Sequence variants of a minibinder against a PIN domain-containing protein

The target is a PIN domain-containing protein from Gammaproteobacteria.

Target sequence: MPKNLIVDTNLLLLWIIGSIDNGAHIRSSNRLKKFNYKDFQIVNTIIGTYDTLSITPYIATEISNLIDLNGYVKEQVFVRFQILLKDITAVKVIDTDIRADISGENFLNFGLTDNSLITLINDYFILTDDDKLCFILYSVNFDNVLQYKLVKNLSSNM

Starting binder sequence: MKLDKKNLTDEKVLEEVLAYSDYAINLLDDGASIDEALEITKKIRDEFKKVADKNSMAAMSVEYLQHQIAYVKKYR

In silico complex, binder last:
Amino acid sequence: MPKNLIVDTNLLLLWIIGSIDNGAHIRSSNRLKKFNYKDFQIVNTIIGTYDTLSITPYIATEISNLIDLNGYVKEQVFVRFQILLKDITAVKVIDTDIRADISGENFLNFGLTDNSLITLINDYFILTDDDKLCFILYSVNFDNVLQYKLVKNLSSNM
Amino acid sequence: MKLDKKNLTDEKVLEEVLAYSDYAINLLDDGASIDEALEITKKIRDEFKKVADKNSMAAMSVEYLQHQIAYVKKYR
Repeated sequence: MPKNLIVDTNLLLLWIIGSIDNGAHIRSSNRLKKFNYKDFQIVNTIIGTYDTLSITPYIATEISNLIDLNGYVKEQVFVRFQILLKDITAVKVIDTDIRADISGENFLNFGLTDNSLITLINDYFILTDDDKLCFILYSVNFDNVLQYKLVKNLSSNM
Repeated sequence: MKLDKKNLTDEKVLEEVLAYSDYAINLLDDGASIDEALEITKKIRDEFKKVADKNSMAAMSVEYLQHQIAYVKKYR
């Protein structure tokens, strides 16, 4: 079976920004202040072990709105994101159903993007740094959950 | 580690399992072995087992911790 990966917003943003100037700009982002270049390297390695990297329109929207860098670096991040999304061999865009994705008890607590991931965990591996979301994802399909904190700490001991 | 059985609401159980699981995982950063982190995770799971028949979120917490244990064992 092909292994299809979704990377949640924060880690995907880290992956894009960390690819610029050997990760020099990660620390300039307030959103990414808990991450460093080692975290980029781990995410990059994980992505490389999967057959397909997939994105929802919701994650793409969040990425476009969350770039908190300025000037030339901001432009480089947007250009790389455009190239990534235009290359149908690099990223598969998932056809989501917004009317379905606002359903259920988890919508109130997690919002649109994360609530869609609770459905998608049945068909996709999901890498996320959100431990509260992981708790729910494990209850739906534990085999497909990549909890970043756990993966990072185990990689460091290898 | 002991659960506060007087305030056994779903929200409180979720808060506690996340806090204790985070503690166990972070021991690896502090130099603990995989076996030490695994044993602590098992102890946390067993605390939630004590109340799992009375609280569905506690039962889900046992499953959550079981999956973390299984994942850690792959790296031994």

All structures and binding effects described here are computed rather than measured.

The interaction made by the I34Q+M60L mutant is predicted to be weaker than that of the starting design. In the starting binder, I34 on helix 2 rests against target L154 and N157, and M60 on helix 3 lies against target F135. Glutamine brings a polar amide to the first site and leucine a shorter, branched chain to the second. Either could loosen the packing, but the mutant cannot be placed reliably on the target. The starting design remains the current lead.

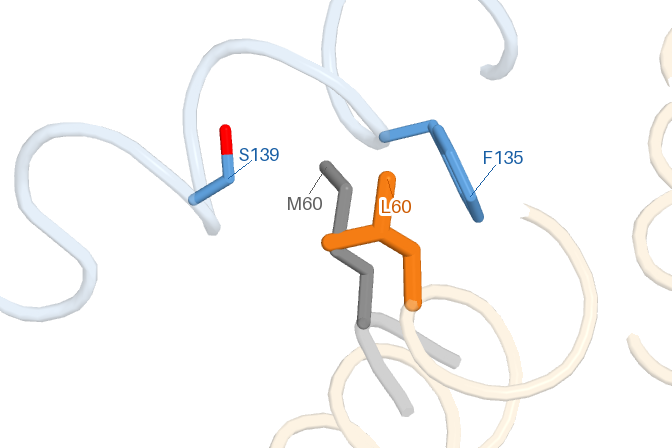
Binder change M60L near target F135 and S139, with the old side chain in gray, the new one in orange and target residues in blue. Throughout, dashed lines are the polar contacts of just the one model drawn; a bond that most other predictions lack is treated as absent in the text.

The M57I+Y71F form of the binder is predicted to grip the target more tightly. Both positions lie on helix 3. Binder F71 keeps the tyrosine's contacts with target L150, V151 and L154 and adds L146, whereas I57 only grazes target F135, against which the methionine packs. Losing the hydroxyl plausibly suits the ring to its aliphatic surroundings, although the effects of the two changes cannot be separated. Both are carried forward.

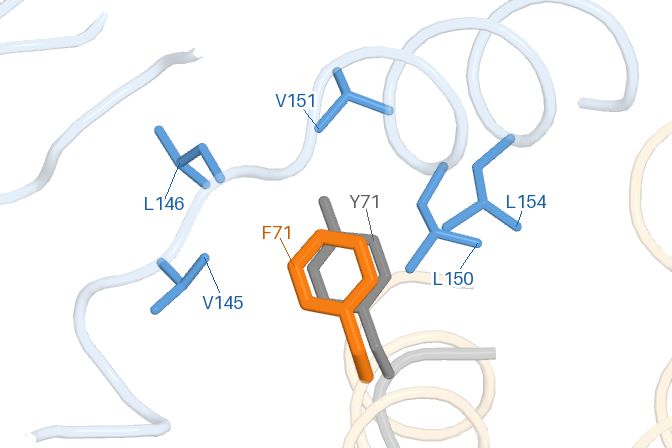
Binder change Y71F with target L146, L150, V151 and L154.

The computed outcome of L18K+H67F is a large loss of binding. In the current lead, L18 on helix 1 contacts target D131, and H67 on helix 3 meets target Y138 and F142. Lysine might be expected to pair with the aspartate, and phenylalanine to suit the aromatic rings, so these contacts do not readily explain the loss. The mutant has no dependable bound model, and neither change is kept.

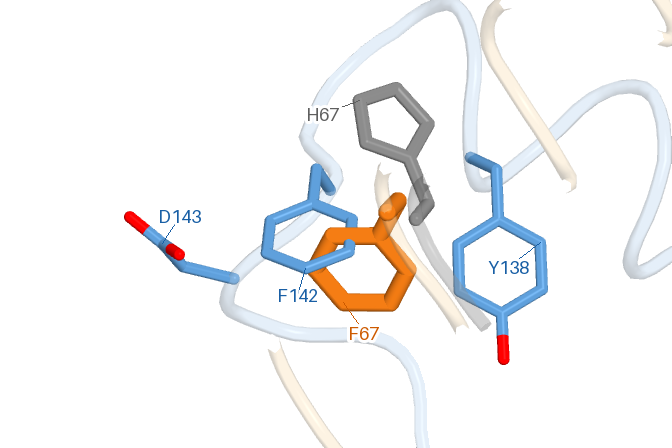
Binder change H67F, superimposed beside target Y138, F142 and D143.

Taken alone, the M60W mutant is expected to bind far less tightly than the current lead. The flexible methionine that packs against target F135 gives way to a large, rigid indole, and the binding mode becomes uncertain. The site probably depends on the fit of the side chain more than on its hydrophobic bulk, a reading consistent with the earlier mutant containing M60L.

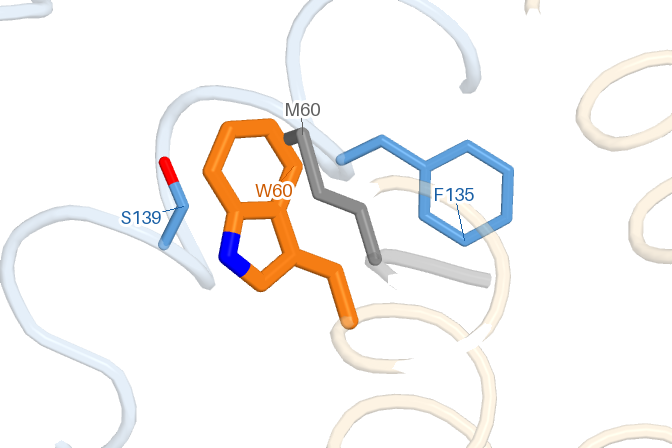
Binder change M60W with target F135 and S139.

As a result of L14F+Y75L, predicted affinity falls sharply. In the current lead, L14 on helix 1 lies against target K132 and F135, and Y75 at the end of helix 3 against target L154 and M158. The pair adds an aromatic ring at one end of the interface and removes one at the other. No reliable complex emerges, and this mutant by itself does not show which change is responsible.

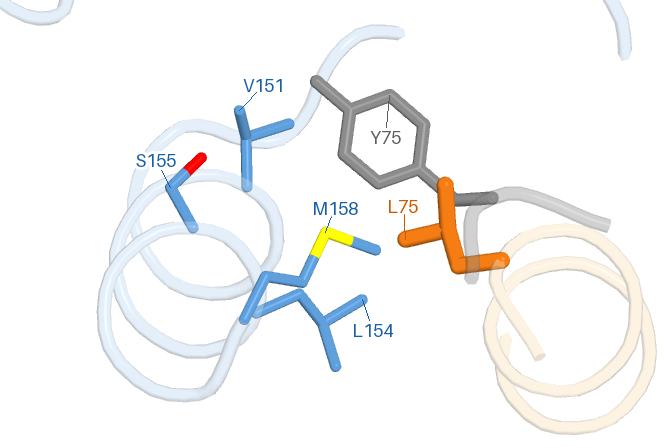
Binder change Y75L with target V151, L154, S155 and M158.

The modelled interaction of the I25V+A70F mutant is much weaker than that of the current lead. Binder I25 on helix 1 touches target K149, L150 and N153, while A70 on helix 3 has no consistent contact with the target. Valine could leave a gap at the interface, and phenylalanine could crowd the binder's own helices. Without a trustworthy bound structure, both explanations remain open.

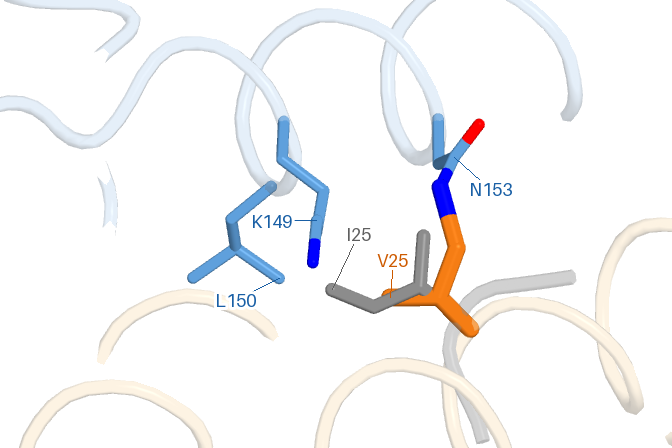
Binder change I25V with target K149, L150 and N153.

The Y75L form of the binder is predicted to hold the target more tightly and becomes the current lead. Leucine retains the contact with target L154 and gives up M158. Elsewhere, binder L18 gains packing against target K132, and binder S21 forms a hydrogen bond to target K149. Binder I25 and L28 lose contact with target N153, and binder Q68 loses its hydrogen bond to target Q147. The smaller side chain may allow the binder to settle differently. The result also implicates L14F in the loss seen with L14F+Y75L, perhaps because a ring fits poorly beside target K132 and F135.

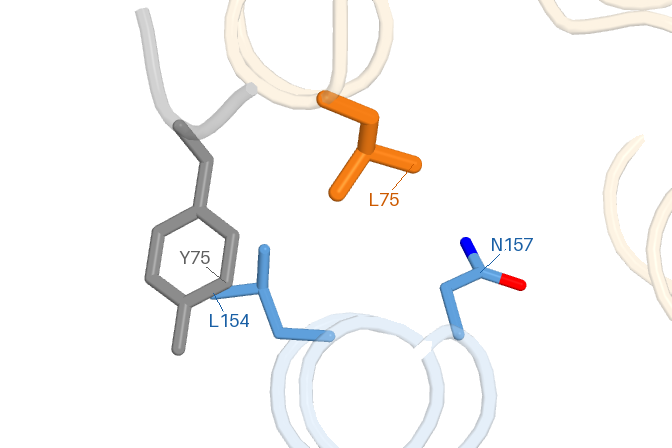
Binder change Y75L, superimposed beside target L154 and N157.

The predicted outcome of L28F+Q68R is a steep drop in binding. In the current lead, L28 on helix 1 makes no persistent target contact, and Q68 on helix 3 only brushes target L150. Both replacements are larger, and arginine would bring a positive charge close to a hydrophobic residue. Crowding or poor solvation of that charge is plausible, but the mutant's position on the target is unresolved.

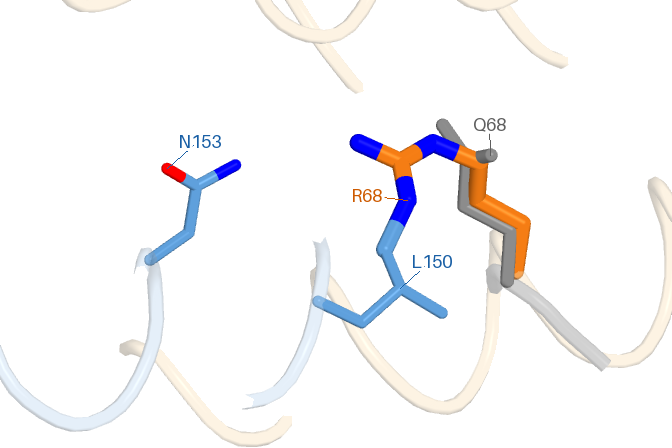
Binder change Q68R with target L150 and N153.

The I25A+S61A mutant is expected to bind much less tightly than the current lead. Before the changes, binder I25 packs against target L150, and S61 on binder helix 3 lightly touches target F135. Alanine removes most of the first side chain and the hydroxyl of the second, and no well-defined complex results. Together with I25V+A70F, this suggests that position 25 needs the reach of isoleucine, although neither mutant isolates it.

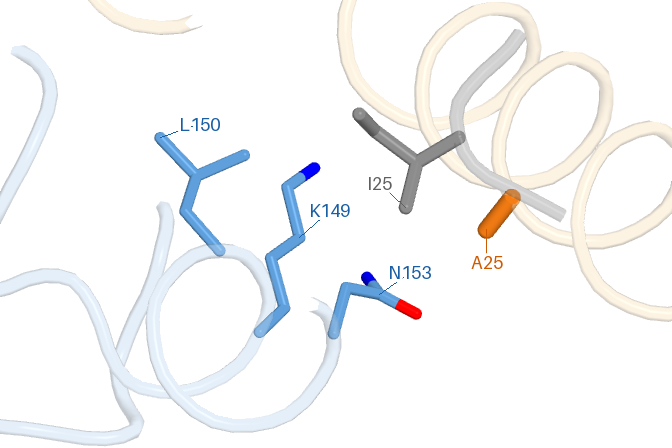
Binder change I25A, superimposed beside target K149, L150 and N153.

With L18A+F71Y, computed affinity decreases greatly. Binder L18 lies against target D131 and K132 in the current lead, and alanine is probably too short to reach them. Tyrosine returns a hydroxyl to the ring that sits among target L150, V151 and L154, whose side chains offer it no hydrogen bond. Both changes could contribute, and the mutant's contacts cannot be assigned with confidence.

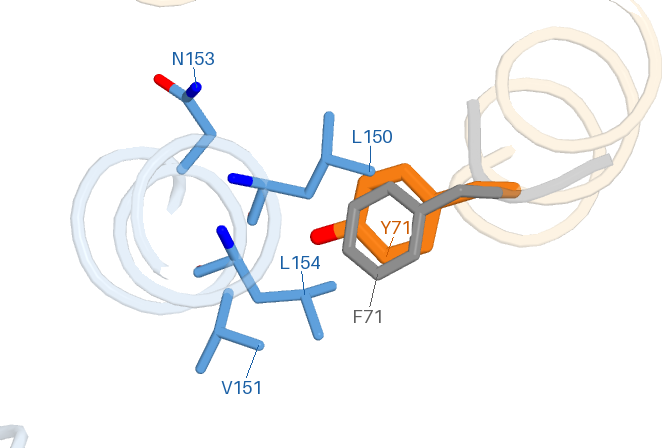
Binder change F71Y, superimposed beside target L150, V151, N153 and L154.

The interaction made by the V17A+F71Y mutant is predicted to lose much of the current lead's strength. Binder V17 on helix 1 is among the nonpolar residues surrounding target F135, and trimming it would presumably leave that ring less well covered. The tyrosine hydroxyl again enters the region of target L150, V151 and L154. The bound arrangement is uncertain, and although this mutant shares F71Y with the preceding one, neither loss can be assigned to that change alone.

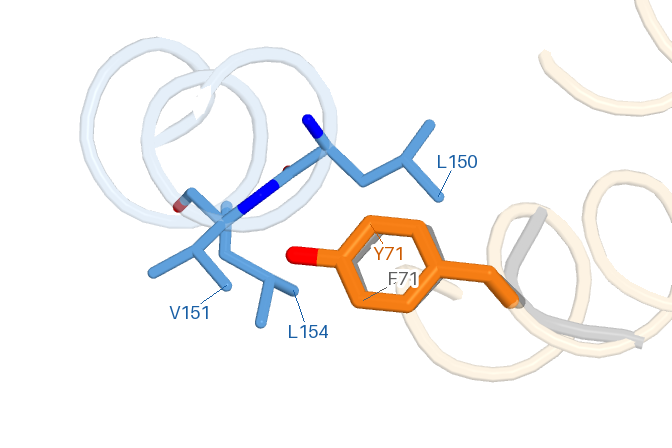
Binder change F71Y, superimposed beside target L150, V151 and L154.

The D22H+D29R form of the binder is modelled to grip the target far less tightly. Both aspartates are on helix 1, where D22 forms a salt bridge with target K149 close to the like-charged target D131, and D29 just reaches target N153. The changes remove two negative charges and add a positive one, leaving no convincing bound structure. Loss of the salt bridge is a likely contributor, though the arginine may also matter.

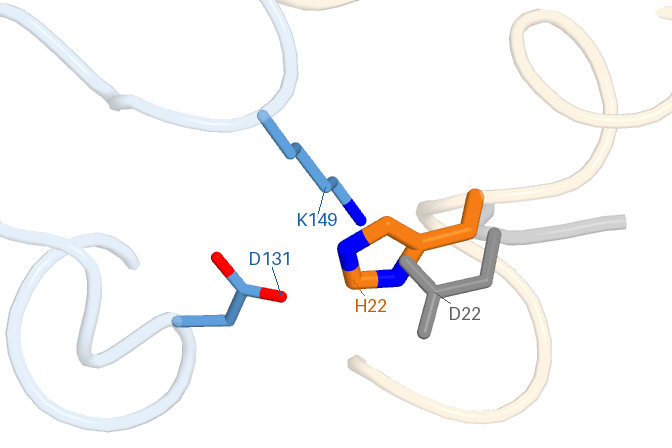
Binder change D22H, superimposed beside target D131 and K149.

The outcome of D22N is a large predicted loss of binding. Asparagine nearly preserves the shape of aspartate but has no charge, so it should remove both the repulsion from target D131 and the salt bridge to target K149. The mutant finds no reliable placement, which suggests that the attraction to the lysine outweighs the cost of the neighboring acid.

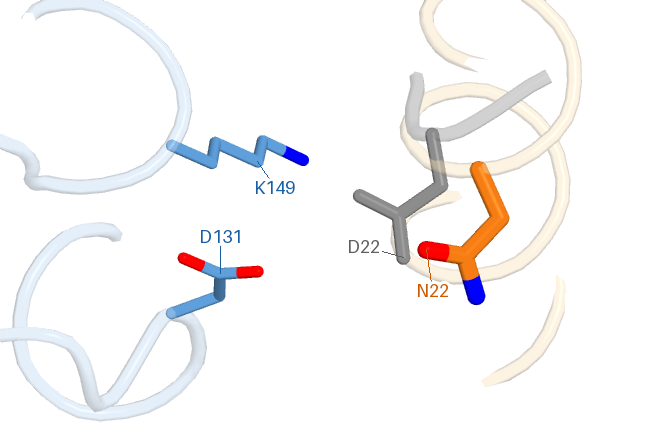
Binder change D22N, superimposed beside target D131 and K149.

The D29Q+L75N mutant is expected to bind far more tightly than the current lead. Neither new side chain does much directly: Q29, like the aspartate, only skims target N153, and N75 keeps just a trace of the leucine's contact with target L154. Elsewhere, binder I25 and L28 regain packing against target N153 and binder I34 gains it against target L154, while the hydrogen bond from binder S21 to target K149 disappears. Neutral polar residues at the rim may let the nearby hydrophobic residues seat better, but the share due to each change is unknown. Both are carried forward.

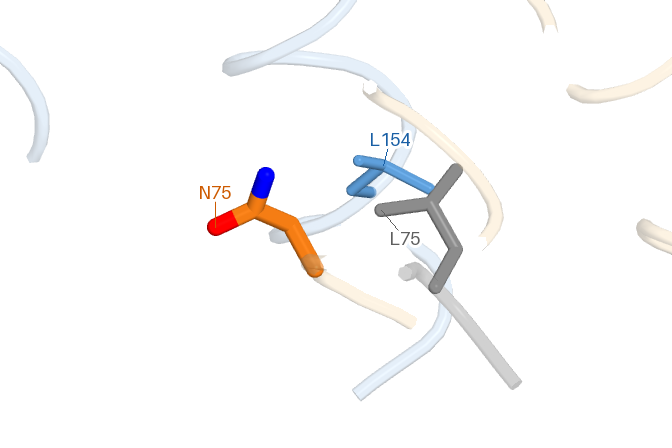
Binder change L75N, superimposed beside target L154.

As a result of Q68W, predicted affinity drops steeply. In the current lead, Q68 packs against target Y138 and L150 and forms a hydrogen bond to target Q147. Tryptophan keeps only the L150 contact. Other packing is lost as well, between binder I25 and target L150, binder I34 and target L154, and binder H67 and target Y138. The indole appears both to forfeit a polar interaction and to hold neighboring parts of the binder away from the target.

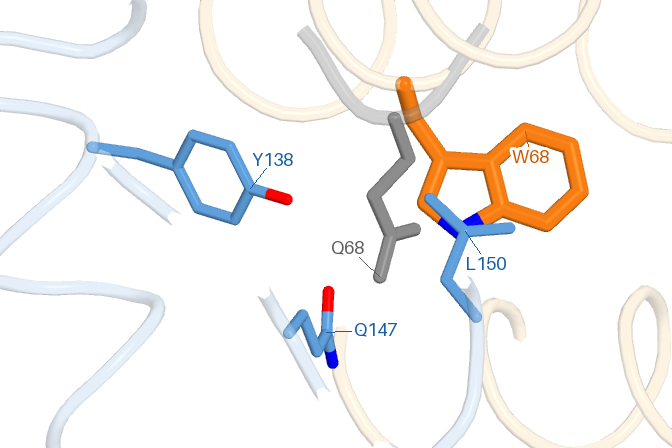
Binder change Q68W with target Y138, Q147 and L150.

The computed interaction of the Y64M mutant is far weaker than that of the current lead. Binder Y64 on helix 3 lies against target F135 and Y138 and forms a hydrogen bond to target Q147. Methionine is hydrophobic but has neither the flat ring nor the hydroxyl, and the complex is no longer well defined. Aromatic packing, the hydrogen bond or both are probably important here.

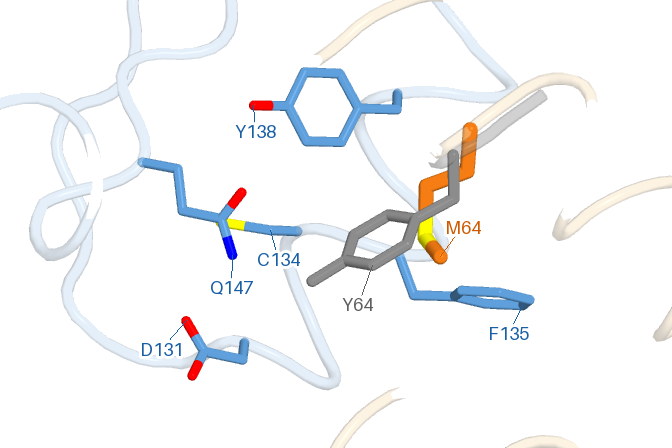
Binder change Y64M, superimposed beside target F135, Y138 and Q147.

The D22P+I34R form of the binder is predicted to hold the target much more loosely. Proline eliminates the salt bridge to target K149 and may distort helix 1, since it cannot donate a backbone hydrogen bond. Arginine places a charge where isoleucine packs against target L154 and N157. No dependable complex is obtained. Given the D22N result, the lost charge could be sufficient, so the cost of I34R is unclear.

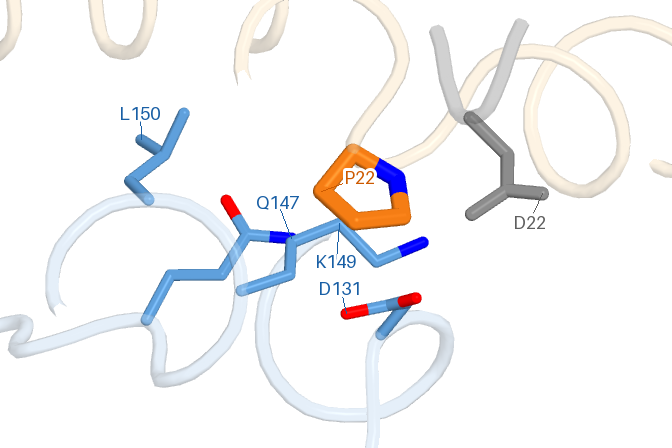
Binder change D22P, superimposed beside target D131, Q147, K149 and L150.

The modelled outcome of L14M+F71I is a major loss of binding. Binder M14 keeps the leucine's contact with target F135 but not with K132. Binder I71 retains target L150 and picks up Y138, but loses L146, V151 and L154. Packing appears between binder D22 and target K149 and between binder N75 and target L154, while binder I34 parts from target L154 and binder Q68 from target Y138. Isoleucine seems unable to span the patch that phenylalanine covers, although L14M may add to the loss.

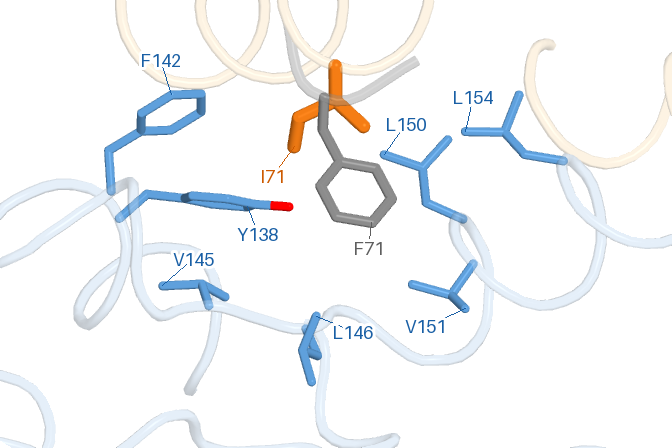
Binder change F71I with target Y138, L146, L150, V151 and L154.

The best design overall is the lead obtained with D29Q+L75N. It differs from the starting binder by D29Q+M57I+Y71F+Y75N and is predicted to bind far more tightly, with a confidently modelled interface.

Final binder sequence: MKLDKKNLTDEKVLEEVLAYSDYAINLLQDGASIDEALEITKKIRDEFKKVADKNSIAAMSVEYLQHQIAFVKKNR

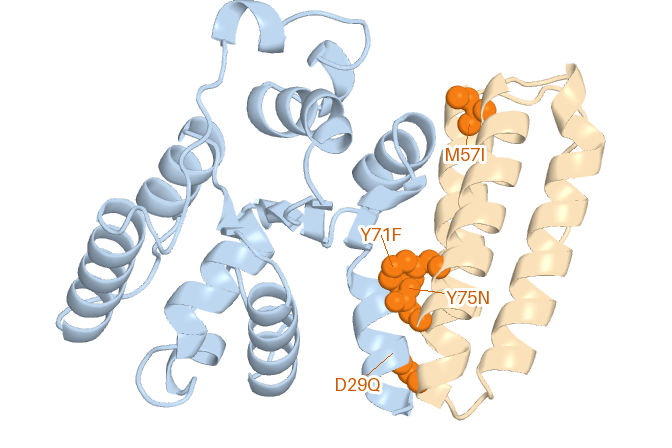
The whole final complex, with the target in pale blue, the binder in pale orange and the side chains that differ from the start as orange spheres.

The predictions favor a binder that covers two hydrophobic regions of the target with closely fitting side chains. Around target F135, these are binder L14, V17, I57, M60 and Y64, flanked by binder L18 against target D131 and K132 and binder H67 against target Y138 and F142. In the second region, binder F71 spans target L146, L150, V151 and L154, while the aliphatic binder residues I25, L28 and I34 extend the packing along the target helix from K149 to N157. Many of these positions vary only in paired changes, so their individual preferences are tentative.

Single changes give firmer support for a negative charge at binder position 22, opposite target K149, and for tyrosine at 64 and glutamine at 68, which both combine packing with a hydrogen bond to target Q147. At the rim, the predictions favor a residue smaller than tyrosine at binder position 75, and the best combination has neutral amides at 29 and 75. They disfavor neutralizing binder D22, replacing Y64 with a flexible nonpolar chain, and adding aromatic bulk at binder positions 14, 60 or 68. With less certainty, they also argue against shortening the binder's hydrophobic side chains at 17, 18, 25 or 71 and against restoring the hydroxyl at 71.